# Mutational Analysis of a Nanobody Interface

The target was a DUF7673 domain-containing protein from Pseudomonas.

Target sequence: MNIPTHQQLIIAAFLELEEVAYTHSNQGRRAREFLLSFHDNRKVDIFGFVSLDEKLQRCVMLLIESHINSPHCISLIFKSRLIELSNFEDM

Starting nanobody sequence: QLQLQESGPGLVKPSETLSLTCTVSGGSIRSLKSAWGWIRQPPGKGLEWIGHIFFDGLTFYNPSLENRVTISVDTSKNQFSLKLSSVTAADTAVYYCARLDYSFLTVSLSDVRGQGTLVTVSS

All structures were computed rather than measured, so every effect on binding is a prediction.

1. Owing to p.Thr106Glu in the binder's CDR3, the predicted complex weakened greatly. Thr106 had only grazed target Ala12, and the mutant could not be placed reliably. Lost contacts hardly explained this, but a longer, charged side chain may have fitted poorly beside the target helix. The starting sequence remained the working design.

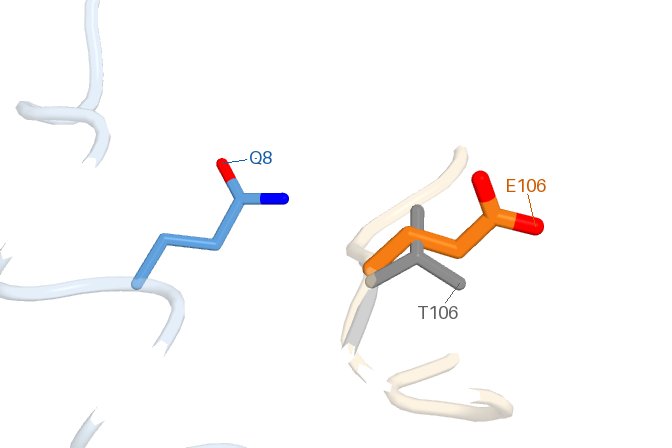
The p.Thr106Glu site with target Gln8, showing the old side chain in gray, the new in orange and the target residue in blue. The close-ups each come from a single predicted structure, whose polar contacts are dashed; the description keeps to bonds found in a majority of the models.

2. For predicted binding, p.Phe104Tyr in CDR3 was beneficial. Tyrosine kept the ring's packing against target Lys55, Arg58 and Cys59 and added a backbone hydrogen bond with target Glu16. A more polar ring apparently suited these charged surroundings, and this variant became the working design.

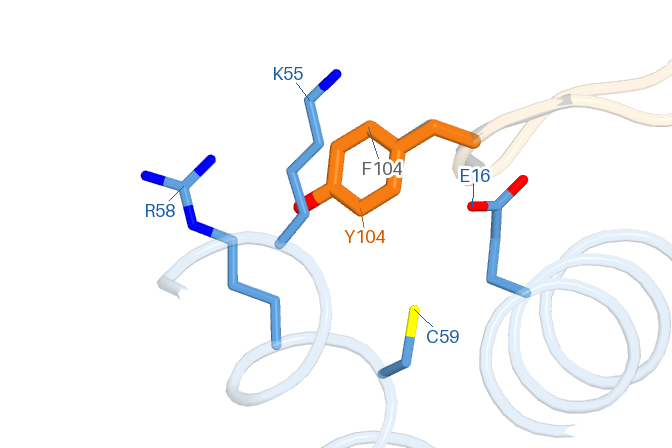
The p.Phe104Tyr site with target Glu16, Lys55, Arg58 and Cys59.

3. The p.Leu32Ile + p.Leu105Asp variant was predicted to bind worse. In CDR1, Ile32 kept a backbone hydrogen bond to target Arg81 and gained packing against target Glu18, Glu19 and Tyr22. In CDR3, Asp105 gave up leucine's packing against target Ala13 and Leu62 and merely brushed target Pro4 and Leu9. Binder Tyr104 also lost its hydrogen bond. Charge in a nonpolar patch was the likelier cause, although the mutations were not separated. Neither was kept.

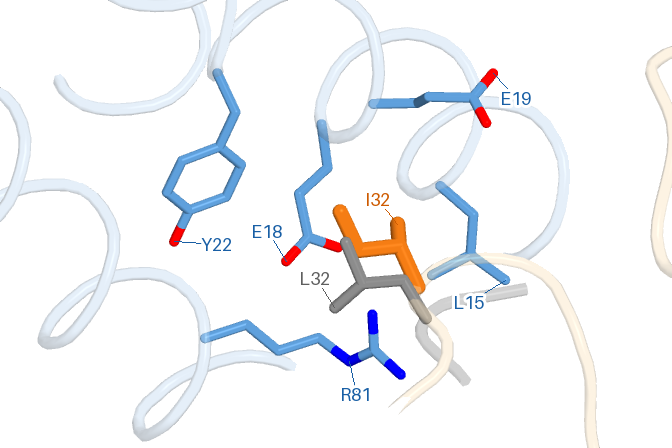
The p.Leu32Ile site with target Leu15, Glu18, Glu19, Tyr22 and Arg81.

4. With p.Leu32Pro, the modeled complex became much weaker. No dependable binding arrangement emerged. Proline restricts the main chain and may have distorted the part of CDR1 that bonded to target Arg81, so leucine stayed.

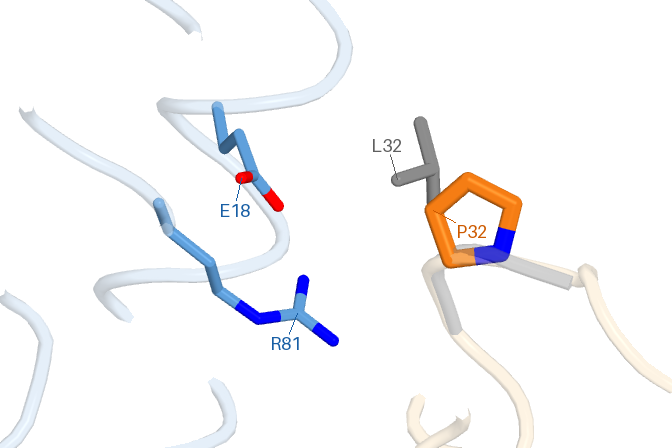
The p.Leu32Pro site with target Glu18 and Arg81.

5. For computed binding, p.Phe54His + p.Phe60Gln in CDR2 was very harmful. Phe54 had rested against target Leu15 and Arg81, and Phe60 against target Gln7 and Ile11. The mutant's placement was uncertain, but polar replacements probably covered this partly hydrophobic surface poorly. Neither could be blamed individually, and both were dropped.

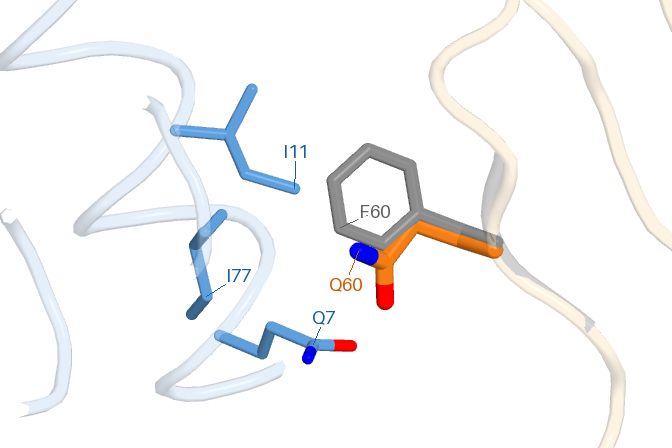
The p.Phe60Gln mutation overlaid on the earlier pose, with target Gln7, Ile11 and Ile77.

6. The p.Phe60Trp variant was expected to bind better. Trp60 lost phenylalanine's contact with target Ile11, but lay against target Thr5, Gln7 and Gln8 and hydrogen-bonded to Thr5. Binder Tyr102 also gained packing against target Gln8. A broad ring able to donate a hydrogen bond plausibly suited this polar stretch. The variant became the working design.

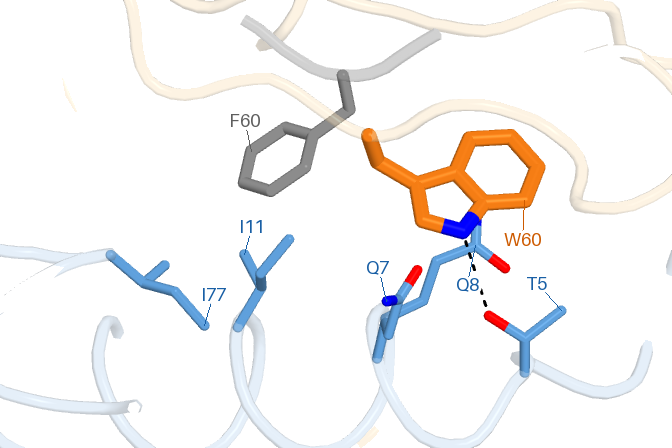
The p.Phe60Trp site with target Thr5, Gln7, Gln8, Ile11 and Ile77.

7. Owing to p.Leu105Ile, the predicted complex weakened sharply. Leu105 had nestled among target Leu9, Ala13 and Leu62, whereas the mutant found no convincing fit. Isoleucine is similarly hydrophobic but branches nearer the backbone, which suggested that shape mattered here too. Leucine was retained.

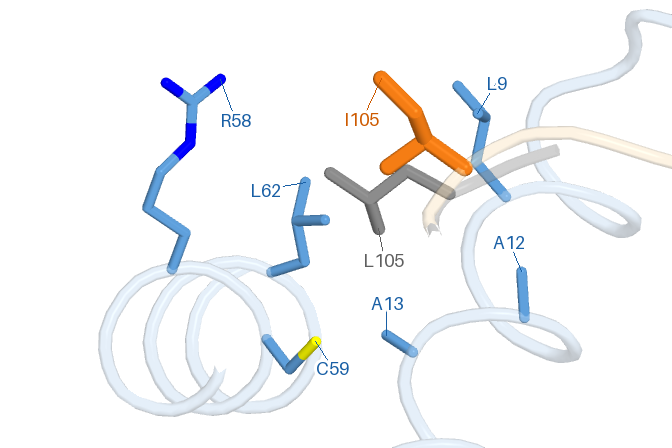
The p.Leu105Ile site with target Leu9, Ala12, Ala13, Arg58, Cys59 and Leu62.

8. For modeled binding, p.Ser31Asp + p.Asp56Glu was severely harmful. Ser31 in CDR1 had scarcely reached target Arg81, while Asp56 in CDR2 had packed against it and formed a salt bridge. Glutamate's extra length may have upset that pairing, but the complex was too uncertain to interpret, and Asp31 could also have contributed. Both were discarded.

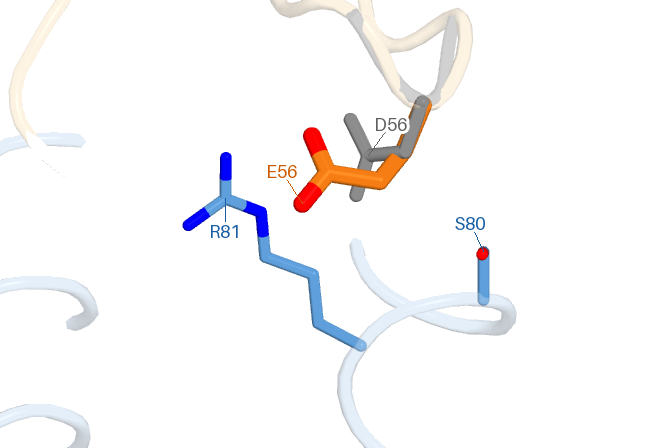
The p.Asp56Glu mutation overlaid on the earlier pose, with target Ser80 and Arg81.

9. The p.Phe54Ser + p.Leu105Glu variant was predicted to bind far worse. It removed the ring covering target Ile11 and Leu15 and introduced charge where leucine had met target Leu9, Ala13 and Leu62. Either change might have explained the lack of a reliable model, and the working design stood.

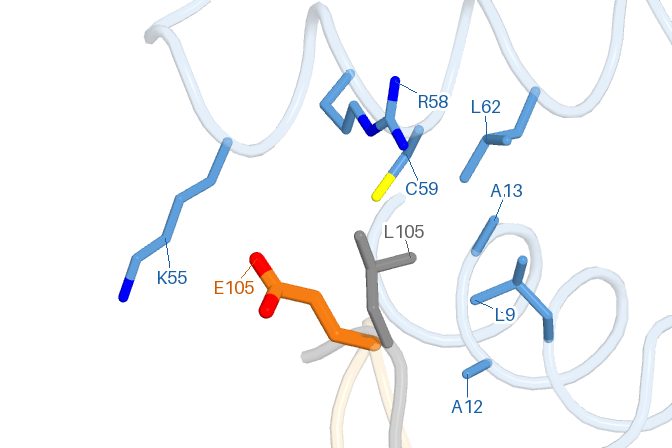
The p.Leu105Glu mutation overlaid on the earlier pose, with target residues including Leu9, Ala13 and Leu62.

10. With p.Leu32Gln, the computed complex stayed about as strong as before. Gln32 preserved the backbone bond to target Arg81 and added packing and a hydrogen bond with target Glu18. The new contacts brought no clear benefit, suggesting that backbone geometry mattered more here than side-chain polarity. The mutation was not carried forward.

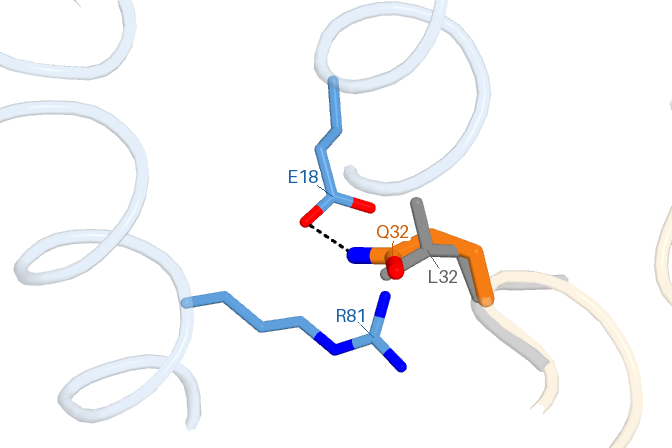
The p.Leu32Gln site with target Glu18 and Arg81.

11. For predicted binding, p.Leu32Ile + p.Lys33Thr was highly detrimental. Lys33 in CDR1 had lain against target Leu15 and formed salt bridges with target Glu16 and Glu19. Threonine lacks both the reach and the charge, a plausible reason why the mutant had no well-defined placement, although a contribution from Ile32 could not be excluded. Neither was adopted.

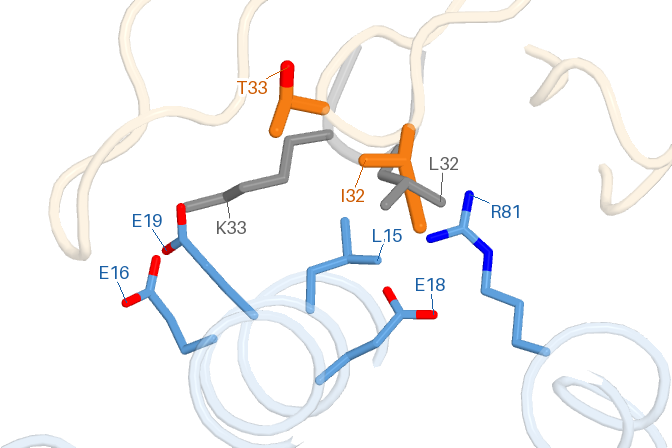
The p.Leu32Ile + p.Lys33Thr mutations overlaid on the earlier pose, with target Leu15, Glu16, Glu18, Glu19 and Arg81.

12. The p.Ser103Tyr variant was expected to bind much more weakly. Ser103 in CDR3 had only skimmed target Ala12 and Glu16, and the mutant gave no trustworthy contacts to explain the loss. There may have been too little room for a ring. Serine remained.

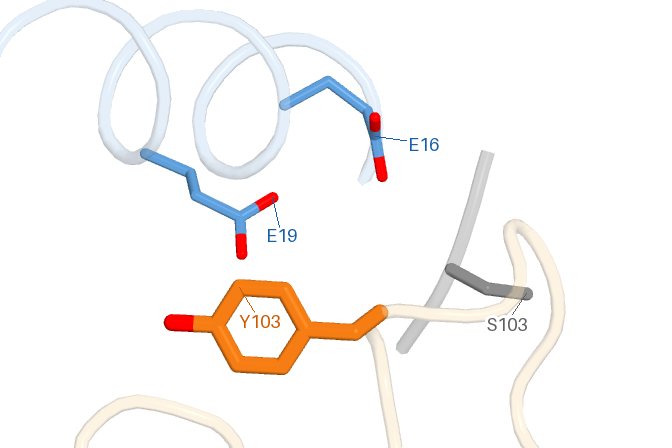
The p.Ser103Tyr mutation overlaid on the earlier pose, with target Glu16 and Glu19.

13. Owing to p.Phe54Ser alone, the modeled complex weakened greatly. Without the ring against target Ile11 and Leu15, the binder could not be positioned with confidence. This part of variant 9 was therefore damaging by itself, probably because a small polar residue left hydrophobic surface uncovered. Phenylalanine stayed.

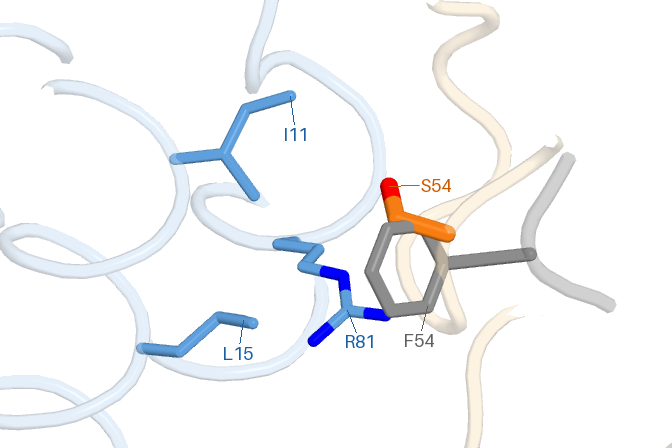
The p.Phe54Ser mutation overlaid on the earlier pose, with target Ile11, Leu15 and Arg81.

14. For computed binding, p.Phe55Tyr + p.Trp60Leu was beneficial. Phe55 in CDR2 had made no steady contact, whereas Tyr55 hydrogen-bonded to target Glu84, presumably through its hydroxyl. Leu60 gave up target Thr5 and Gln8 but packed against target Gln7 and Ile11. Elsewhere, binder Arg30 gained a salt bridge with target Glu84, and binder Leu32 and Leu58 gained packing against target Tyr22 and Ile11, respectively. The benefit could not be assigned to either mutation, and both entered the working design.

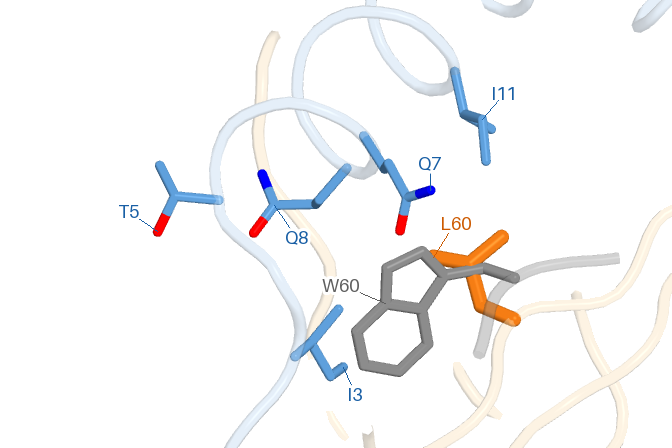
The p.Trp60Leu site with target Ile3, Thr5, Gln7, Gln8 and Ile11.

15. The p.Asp56Asn variant was predicted to bind far worse. Asn56 still hydrogen-bonded to target Ser80 and lay against target Arg81, but the salt bridge to that arginine became a hydrogen bond. Because the two side chains are nearly the same size, the loss pointed to a need for negative charge. Aspartate was kept.

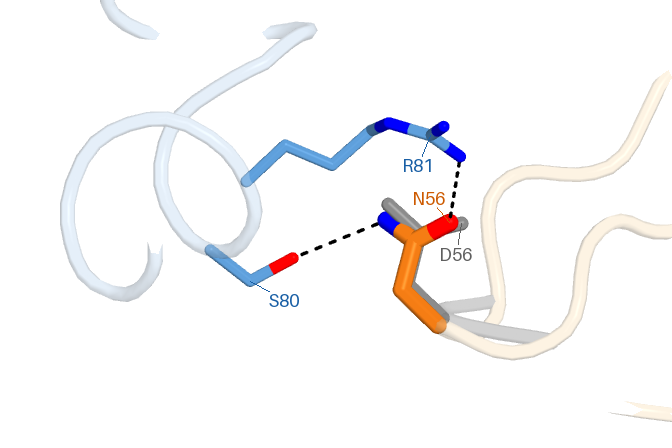
The p.Asp56Asn site with target Ser80 and Arg81.

16. With p.Tyr102Glu + p.Thr106Ser, the predicted complex lost much of its strength. Tyr102 in CDR3 had covered target Ile11, Ala12 and Leu15, while Thr106 had only lightly met target Gln8 and Ala12. The mutant's orientation was unresolved. Exchanging a ring for a charge on nonpolar surface seemed the likelier cause, though it was not isolated. Both were rejected.

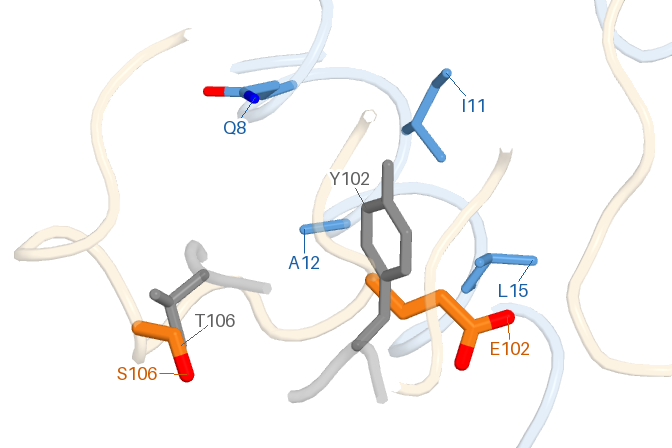
The p.Tyr102Glu + p.Thr106Ser sites with target Gln8, Ile11, Ala12 and Leu15.

17. For modeled binding, p.Arg30Asn + p.Tyr55Asp was very harmful. Arg30 in CDR1 and Tyr55 in CDR2 had both bonded to target Glu84, and no credible complex emerged without them. Asp55 may also have repelled that glutamate, but the separate effects were unknown. The working design was unchanged.

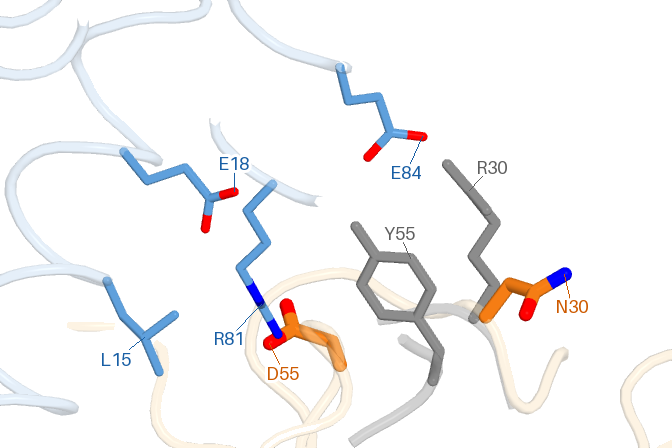
The p.Arg30Asn + p.Tyr55Asp mutations overlaid on the earlier pose, with target Leu15, Glu18, Arg81 and Glu84.

The best design overall was variant 14, which differed from the start by p.Phe55Tyr + p.Phe60Leu + p.Phe104Tyr. It was predicted to bind far better than the starting nanobody, and its interface was modeled with confidence.

Final sequence: QLQLQESGPGLVKPSETLSLTCTVSGGSIRSLKSAWGWIRQPPGKGLEWIGHIFYDGLTLYNPSLENRVTISVDTSKNQFSLKLSSVTAADTAVYYCARLDYSYLTVSLSDVRGQGTLVTVSS

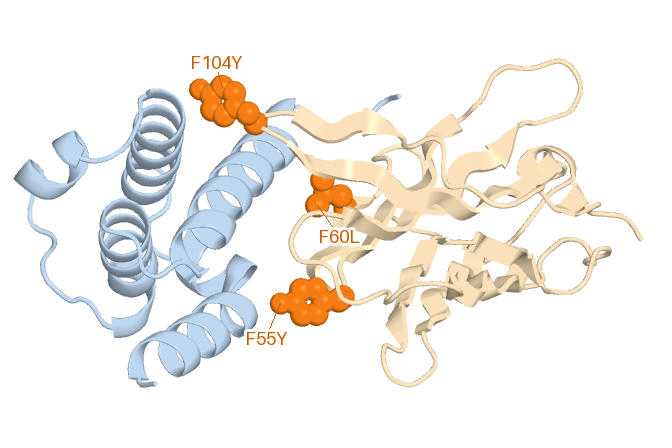
The whole final complex, with the target pale blue, the binder pale orange and side chains that differ from the start as orange spheres.

The predictions favored a hydrophobic center: aromatic rings at binder positions 54 and 102 over target Ile11 and Leu15, and leucine at 105 against target Leu9, Ala13 and Leu62. Binder position 60 accepted an aromatic residue or, alongside Tyr55, leucine, and position 104 did better with tyrosine than phenylalanine. Around this center, the favored design matched charges and hydrogen bonds, pairing binder Asp56 with target Arg81, binder Lys33 with target Glu16 and Glu19, and binder Arg30 and Tyr55 with target Glu84.

In the binder, the predictions disfavored proline at 32, serine at 54, neutral asparagine at 56, a bulky ring at 103, isoleucine at 105 and glutamate at 106. Paired mutations also argued, less directly, against acidic residues at 55, 102 and 105.